Nanobody edits against an ArsR family transcriptional regulator

An aspartate, next to a proline in a helix, is the most distinctive residue of this site on an ArsR family transcriptional regulator from Candidatus Micrarchaeota. The site also takes in a strand where a lysine lies among nonpolar residues.

Target sequence: MGRQANNQGEHKWRHLRVLVKPQNQAIIHLLSDGKPRMPVEICRELKEFPKATLYIAMRELVMKKILIPKIIVEKGKKRKTLTDILGYTLDPDVSELIKLLNEADKLAENISMR

Starting nanobody: EVQLVESGGGLVQAGGSLRLSCAASGFTNSSYTATWYRQAPGKEREWVAAISSRGNAMYADSVKGRFTISRDNSKNTVYLQMNSLKPEDTAVYYCNVSVRESGGILRDYWGQGTQVTVSS

The two are predicted to dock like this:
């Protein structure tokens, strides 16, 4: 009984937990204009966070498929190199999700301020 | 081998319309995110619009309401309908496709671009 309830409760909205972390939100906001940014550019623009925190956040966001690496593939090469990375961008499905979450958060804030 | 071929560029009068196409070949499925970028002479490459494999679209503010991105998965082709064109829309337009392949590897492909010139 407790094991079944805990599993159901522990999984509720679990895919959204990554989106509430302040460093993750800052990276997502920065990338919402669609412009690819390299990790060093992201760290340069978000100086309120330690570099180590931002690198961990970027790795987590890529693993969760929230960020898309943009890579130029040279014509004719059989093996692709990672040195051609242009930077990270935001997945359009995630951008839609963030838009909905922002609207929900605004409503929650309005409810709280009543 | 994945290849992207853009077409539909050209010279058009301000206020006119063009439809760009990006034909994708060499994919084993249609599970890819497609993006249009543009680059004017002397400027950085600029994001224009993107569409997910699920059909969710997003647009740069400068083109919202004038441009529409769409896709035809049966033809593996992505379109950019450009209406109410302005001289500042003059650029080389690039198709970019991001796909997740076997083993979870994300692959990112670029076309060679198509020129759009909007004259007054």
């Amino acid at each position: 009984m407790g094991r079944q309830a805990n599993n159901q409760g522990e999984h509720k909205w679990r895919h959204l937990r990554v989106l509430v972390k302040p460093q993750n939100q800052a990276i997502i906001h920065l990338l919402s204009d669609g412009k690819p940014r390299m990790p060093v550019e992201i760290c340069r623009e978000l100086k309120e966070f330690p570099k180590a925190t931002l690198y961990i956040a970027m790795r987590e966001l890529v693993m969760k498929k929230i960020l898309i690496p943009k890579i130029i593939v040279e014509k004719g090469k059989k093996r692709k190199t990672l040195t051609d990375i242009l930077g990270y961008t935001l997945d359009p499905d995630v951008s839609e999700l963030i838009k909905l979450l922002n609207e929900a958060d605004k409503l929650a804030e309005n409810i709280s301020m009543r | 081998e994945v290849q992207l071929v853009e077409s539909g560029g050209g010279l058009v009068q301000a206020g006119g319309s063009l439809r760009l196409s990006c034909a994708a070949s060499g994919f084993t499925n249609s599970s890819y995110t497609a993006t249009w970028y543009r680059q004017a002479p002397g400027k950085e490459r600029e994001w224009v619009a993107a569409i997910s494999s699920r059909g969710n679209a997003m647009y740069a503010d400068s083109v919202k309401g004038r441009f529409t991105i769409s896709r035809d998965n049966s033809k593996n082709t992505v379109y950019l309908q450009m209406n109410s064109l302005k001289p500042e829309d003059t650029a080389v337009y690039y198709c970019n496709v991001s796909v997740r392949e076997s083993g979870g590897i994300l692959r990112d492909y670029w076309g060679q671009g198509t020129q759009v010139t909007v004259s007054s």

All structures here are computed, and computation rather than experiment also decides whether an edit strengthens, weakens or maintains binding. Residues are numbered sequentially along each chain, with no antibody numbering scheme.

In the starting model, the binder's CDR1 and CDR2 meet target P92 and D93, CDR3 follows the target strand from I68 to I71, and framework W47 rests on target D33 and G34. Each candidate is made from, and compared with, the parent sequence, meaning the best design so far. All edits are in the binder.

Candidate 1. S52A, in CDR2, is predicted to diminish binding sharply. S52 lies against target P92 and hydrogen-bonds to D93, whereas the alanine variant has no reliable binding pose. Removing the hydroxyl probably costs that bond with nothing in return.

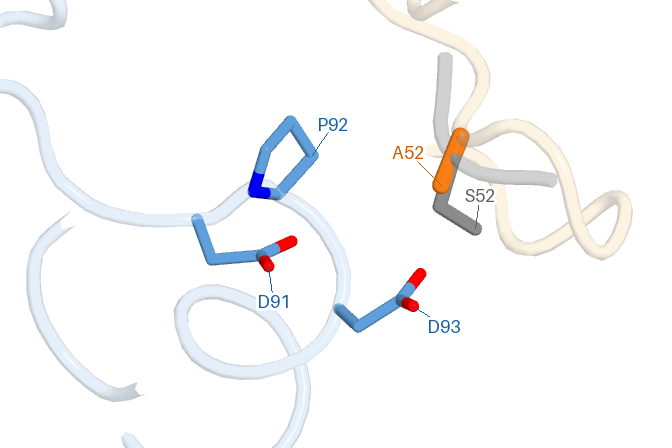
S52A beside target D91, P92 and D93, with the old side chain gray, the new one orange and target residues blue. Each close-up shows one of several predicted models, with close polar atoms joined by dashes; the text follows the consensus of the predictions, so the two can differ.

Candidate 2. For S52T+M58G+S98G+D108S, the predicted effect is strongly negative. In the parent sequence, M58 of CDR2 covers target P92 and S95, while S52, S98 and D108 hydrogen-bond to target D93, K70 and the I71 backbone, respectively. The variant cannot be placed with confidence, and no single edit can be blamed.

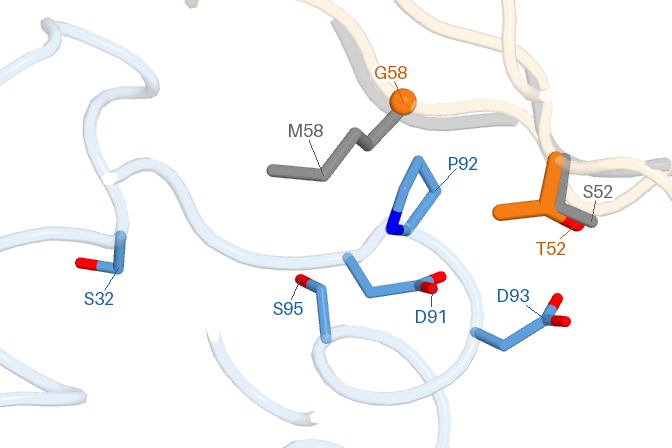
M58G and S52T overlaid on the parent pose, near target S32, P92, D93 and S95.

Candidate 3. R54G+M58N+D108S is predicted to diminish binding greatly. The edits shorten R54, which leans on target D93, along with M58 over target P92 and D108 at the target strand. No dependable pose emerges, perhaps because both CDR2 and CDR3 give up contact surface.

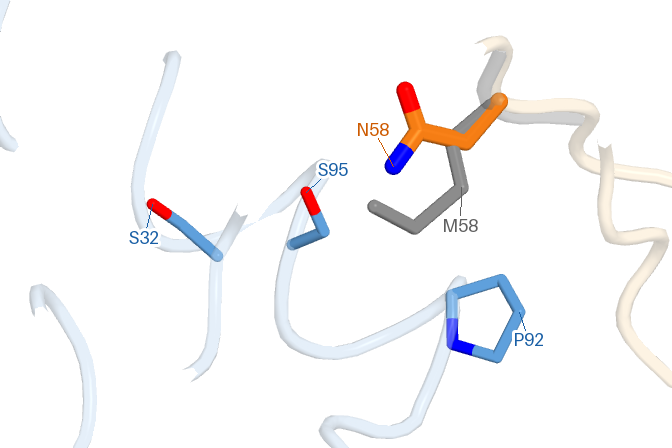
M58N overlaid on the parent pose, with target S32, P92 and S95.

Candidate 4. N96K, at the base of CDR3, has a large negative predicted effect. N96 hydrogen-bonds to target K70. Lysine cannot accept that bond and would bring like charges together, which may be why the variant finds no convincing pose.

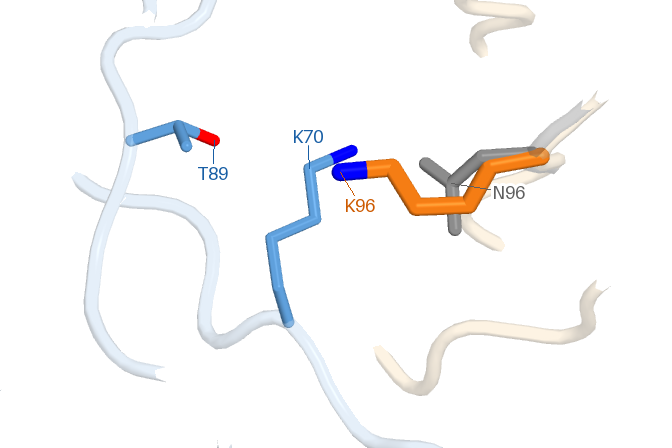
N96K overlaid on the parent pose, with target K70 and T89.

Candidate 5. The predicted effect of S52P+R54S+N96D is negative. Aspartate at 96 could in principle pair with target K70, but the CDR2 edits remove the hydroxyl and the long side chain that meet target D93. The new pose is too uncertain to show how these balance.

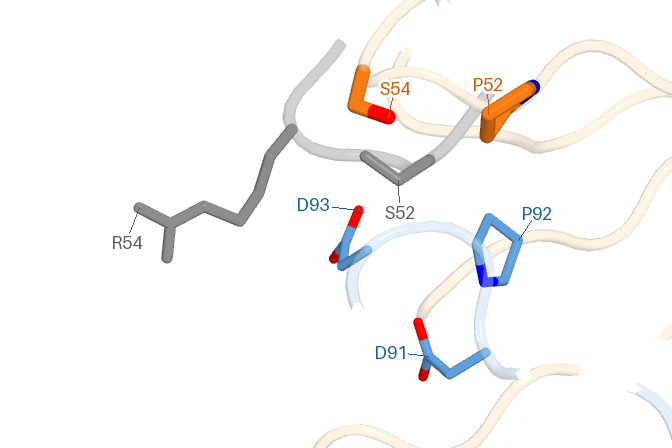
S52P and R54S beside target D91, P92 and D93.

Candidate 6. M58L is predicted to diminish binding severely. Methionine lies across target P92 and S95, and with leucine the complex is no longer well defined. Both are hydrophobic, so this spot may need methionine's reach and unbranched shape.

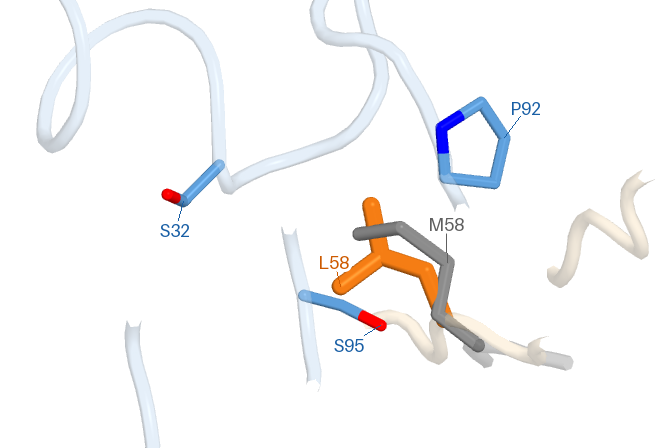
M58L beside target S32, P92 and S95.

Candidate 7. With R54I+R107Y+D108F, the predicted effect is strongly negative. R107 has no consistent partner in the parent sequence, but R54 touches target D93 and D108 bonds to the target I71 backbone, which a phenylalanine side chain cannot do. There is no trustworthy pose to suggest that the new nonpolar surface compensates.

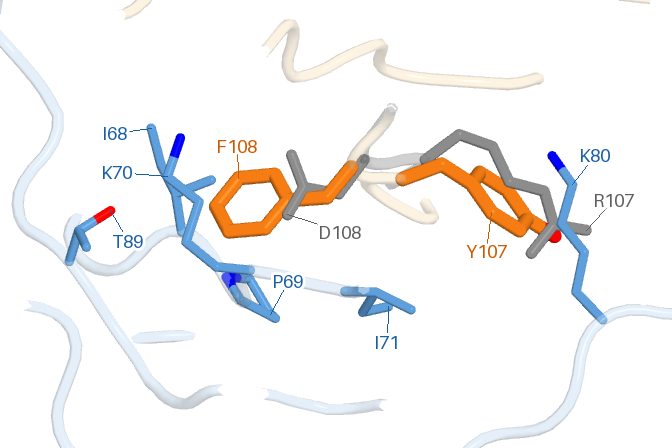
D108F and R107Y overlaid on the parent pose, along target I68 to I71.

Candidate 8. T33I+S52G+N56A is predicted to boost binding and becomes the parent sequence. I33 in CDR1 stays against target P92. The side-chain bonds from S52 and N56 to target D93 disappear, the binder shifts, and the backbone of S53, R54, G55 and A56 now hydrogen-bonds to D93. The bonds from N96 and D108 to the target strand are lost. Smaller side chains plausibly let CDR2 cup the carboxylate with its backbone amides, though the edits are not tested separately.

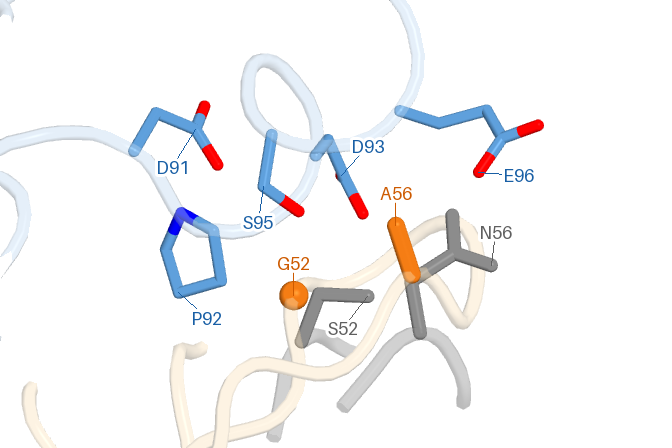
N56A and S52G with target D91, P92, D93, S95 and E96.

Candidate 9. I33Y is predicted to diminish binding greatly. Isoleucine sits on target P92, as threonine does in the starting model, but tyrosine yields no reliable pose. Its ring is probably too large for a space that accepts compact, branched side chains.

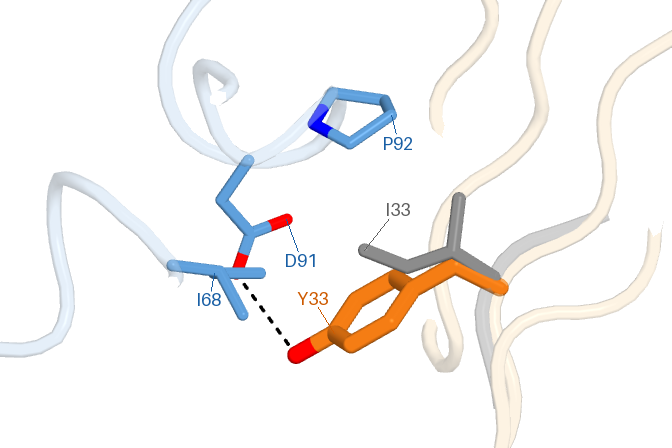
I33Y beside target I68, D91 and P92.

Candidate 10. G52L+R54E+A57Y+I105V has a strongly negative predicted effect. G52 and A57 only graze the target, R54 meets target D93, and I105 in CDR3 rests on target P69, I71 and L86. The new contacts are unresolved, but extra bulk in CDR2 and an acid near D93 are both plausible causes.

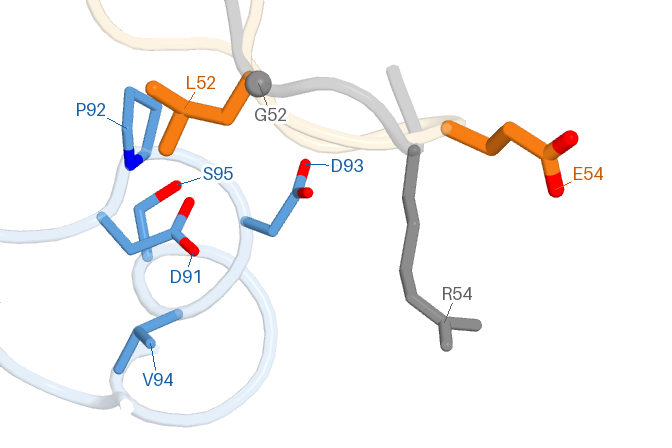
G52L and R54E overlaid on the parent pose, with target D91 to S95.

Candidate 11. R54E alone is predicted to diminish binding sharply. R54 lies against target D93 and bonds to it through the backbone. Glutamate retains that backbone amide yet gives no dependable pose, which suggests repulsion between the carboxylates.

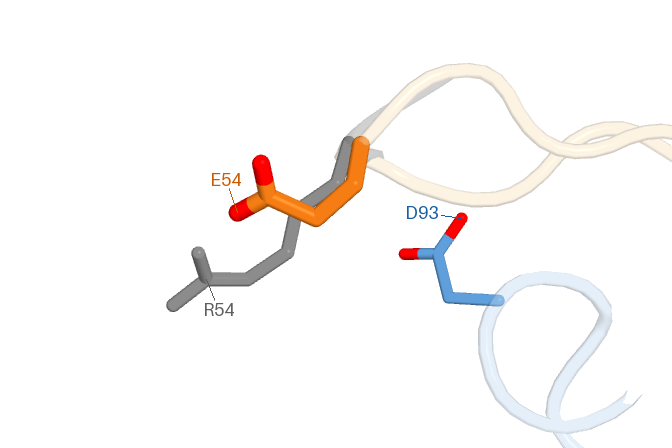
R54E beside target D93.

Candidate 12. For G52P+R54K+S98L+G104S, the predicted effect is negative and large. In the parent sequence, S98 and G104 merely brush the target strand, and lysine would preserve the charge of R54 near target D93. Proline could distort the CDR2 turn around D93, but with several edits and an uncertain pose, the cause stays open.

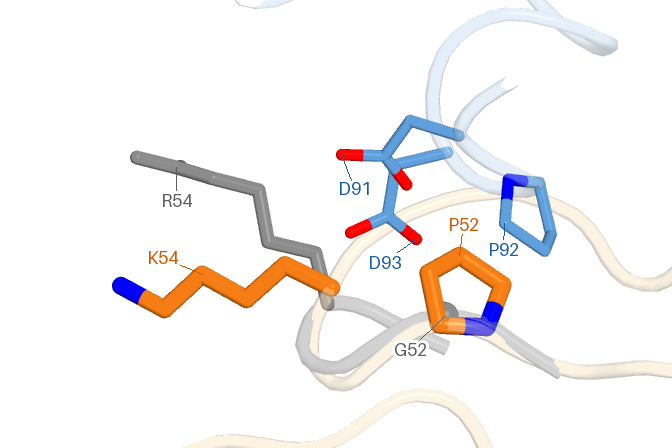
G52P and R54K overlaid on the parent pose, with target D91, P92 and D93.

Candidate 13. G52A is predicted to diminish binding severely. Glycine makes only slight contact with target D91, P92 and D93, yet adding a methyl group leaves no convincing pose. This arrangement of the loop seems to need either glycine's small size or its backbone freedom.

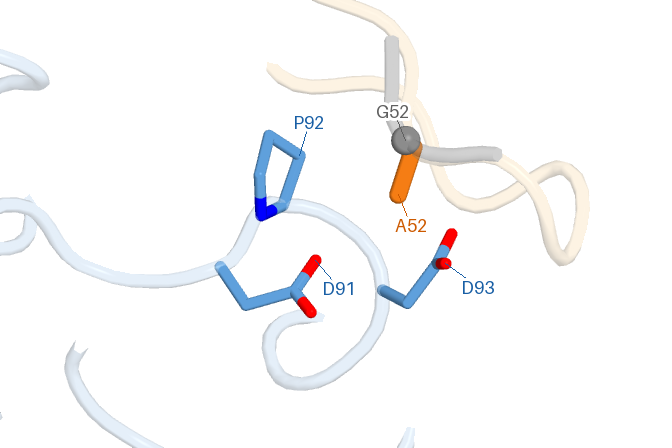
G52A overlaid on the parent pose, with target D91, P92 and D93.

Candidate 14. I33T+G52S+A56N+E101Y has a negative predicted effect. It undoes candidate 8 and adds a CDR3 tyrosine that finds no lasting contact. As the binder shifts, S52 and N56 bond to target D93 again and T35 and N96 bond to target K70, but S53 and R54 lose their backbone bonds to D93. The backbone grip appears to be worth more than these replacements.

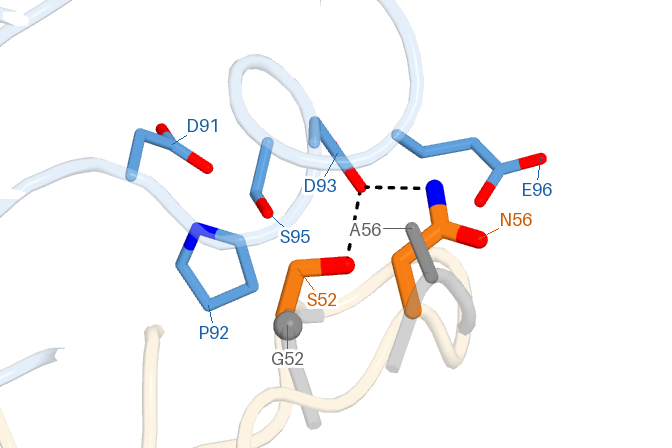
A56N and G52S with target D91, P92, D93, S95 and E96.

Candidate 15. The predicted effect of S53H+G104A+I105M+R107G is roughly neutral, so the parent sequence stays. H53 keeps the backbone bond to target D93, although G55 loses its own. In the shifted pose, M105 leaves the target and L106 loses its backbone bond to target P69. New contacts, from I33 to target I68 and D91 and from framework Y37 to target L86, may offset the losses.

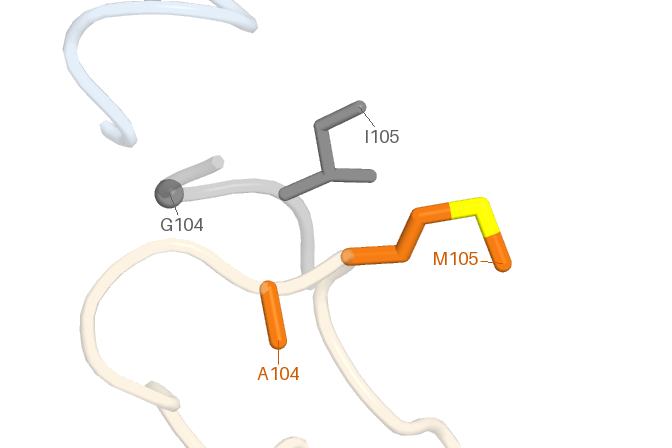
I105M and G104A, with the parent binder overlaid on the new pose and no target residue near enough to draw.

Candidate 16. G52V+R54S+L106K is predicted to diminish binding greatly. L106 in CDR3 nestles against target I68 and K70 and pairs with the P69 backbone. The variant has no reliable pose. Lysine may be repelled by K70, and valine may crowd the loop at target D93.

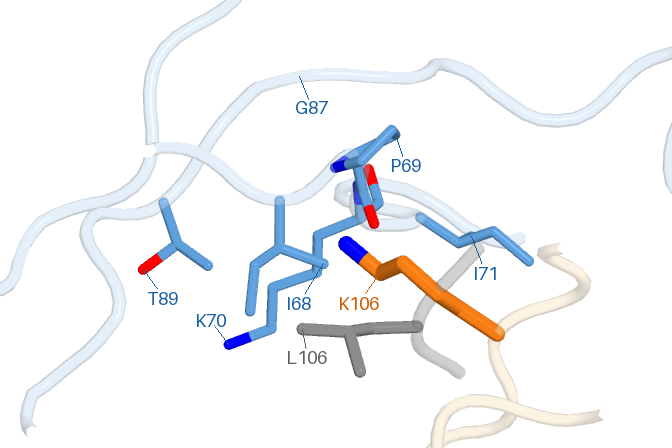
L106K overlaid on the parent pose, near target I68 to I71, G87 and T89.

Candidate 17. N29S, in CDR1, has a positive predicted effect and is carried forward. Neither asparagine nor serine touches the target consistently, so the contacts do not explain the gain.

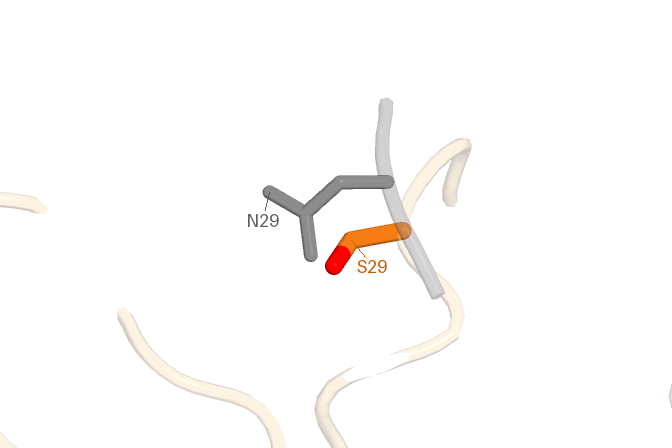
N29S, with no target residue near enough to draw.

Candidate 18. M58Q is predicted to diminish binding sharply. In this parent sequence, M58 fits among target S32, L90, P92 and S95. Glutamine hydrogen-bonds to S95 but gives up the other partners, while A57 loses its backbone bond to S95 and I105 loses contact with target L86. A polar bond seems a poor trade for methionine's fit.

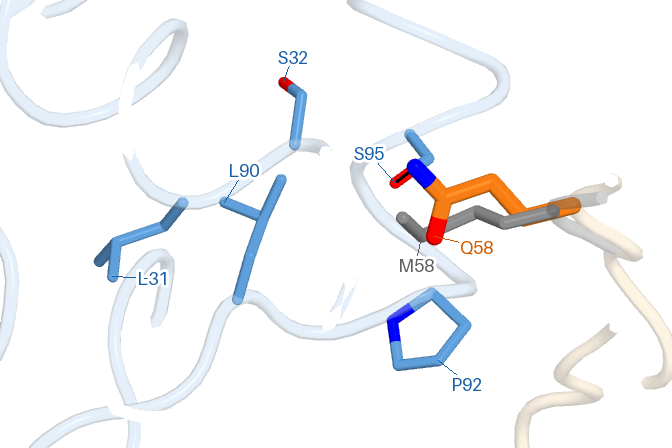
M58Q among target L31, S32, L90, P92 and S95.

Candidate 19. S53G+E101Y+S102R+G104P is predicted to boost binding and is kept. G53 gives up serine's side-chain bond to target D93 but retains the backbone one. In CDR3, Y101 settles on target I71 and P104 on target P69, where the old residues make only glancing contact, and R102 forms a new salt bridge with target D84. Better nonpolar coverage, charge pairing and a stiffer loop may all contribute.

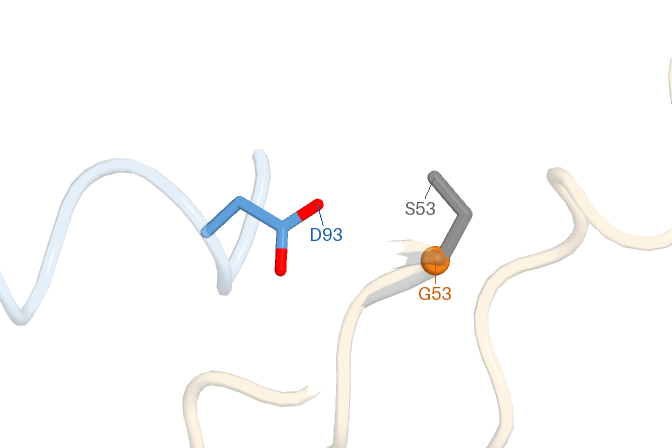
S53G beside target D93.

Candidate 19 is the best design overall, with predicted binding far better than that of the starting nanobody. It carries N29S+T33I+S52G+S53G+N56A+E101Y+S102R+G104P.

Final sequence: EVQLVESGGGLVQAGGSLRLSCAASGFTSSSYIATWYRQAPGKEREWVAAIGGRGAAMYADSVKGRFTISRDNSKNTVYLQMNSLKPEDTAVYYCNVSVRYRGPILRDYWGQGTQVTVSS

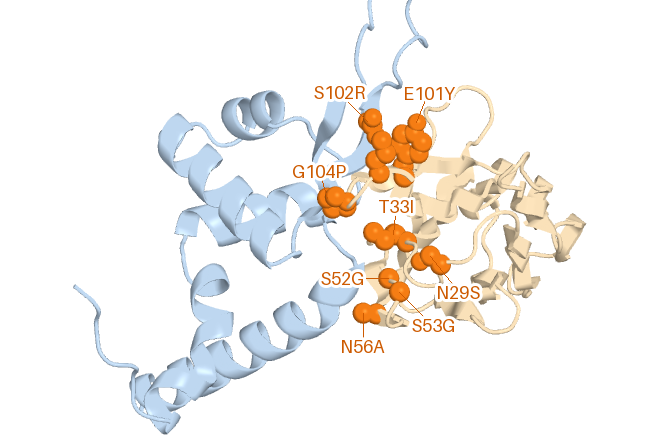
The final complex, with the target pale blue, the binder pale orange and side chains that differ from the start as orange spheres.

The predictions favor a binder that holds target D93 with the backbone of CDR2 residues 53 to 56, with glycine at 52 and a small residue at 56. Position 53 appears tolerant, while arginine suits 54. Around target P92, they favor a compact, branched side chain at 33 and methionine at 58.

Along the target strand from I68 to I71, the favored design offers largely nonpolar side chains at 101, 104, 105 and 106, with L106 also pairing backbone to backbone. Salt bridges border this patch, joining binder R102, R107 and D108 to target D84, E74 and K70, respectively, although none is tested alone.

The predictions argue against a bulky ring at 33, a side chain at 52 once the backbone grips D93, an acid at 54, leucine or glutamine at 58, and a lysine facing target K70.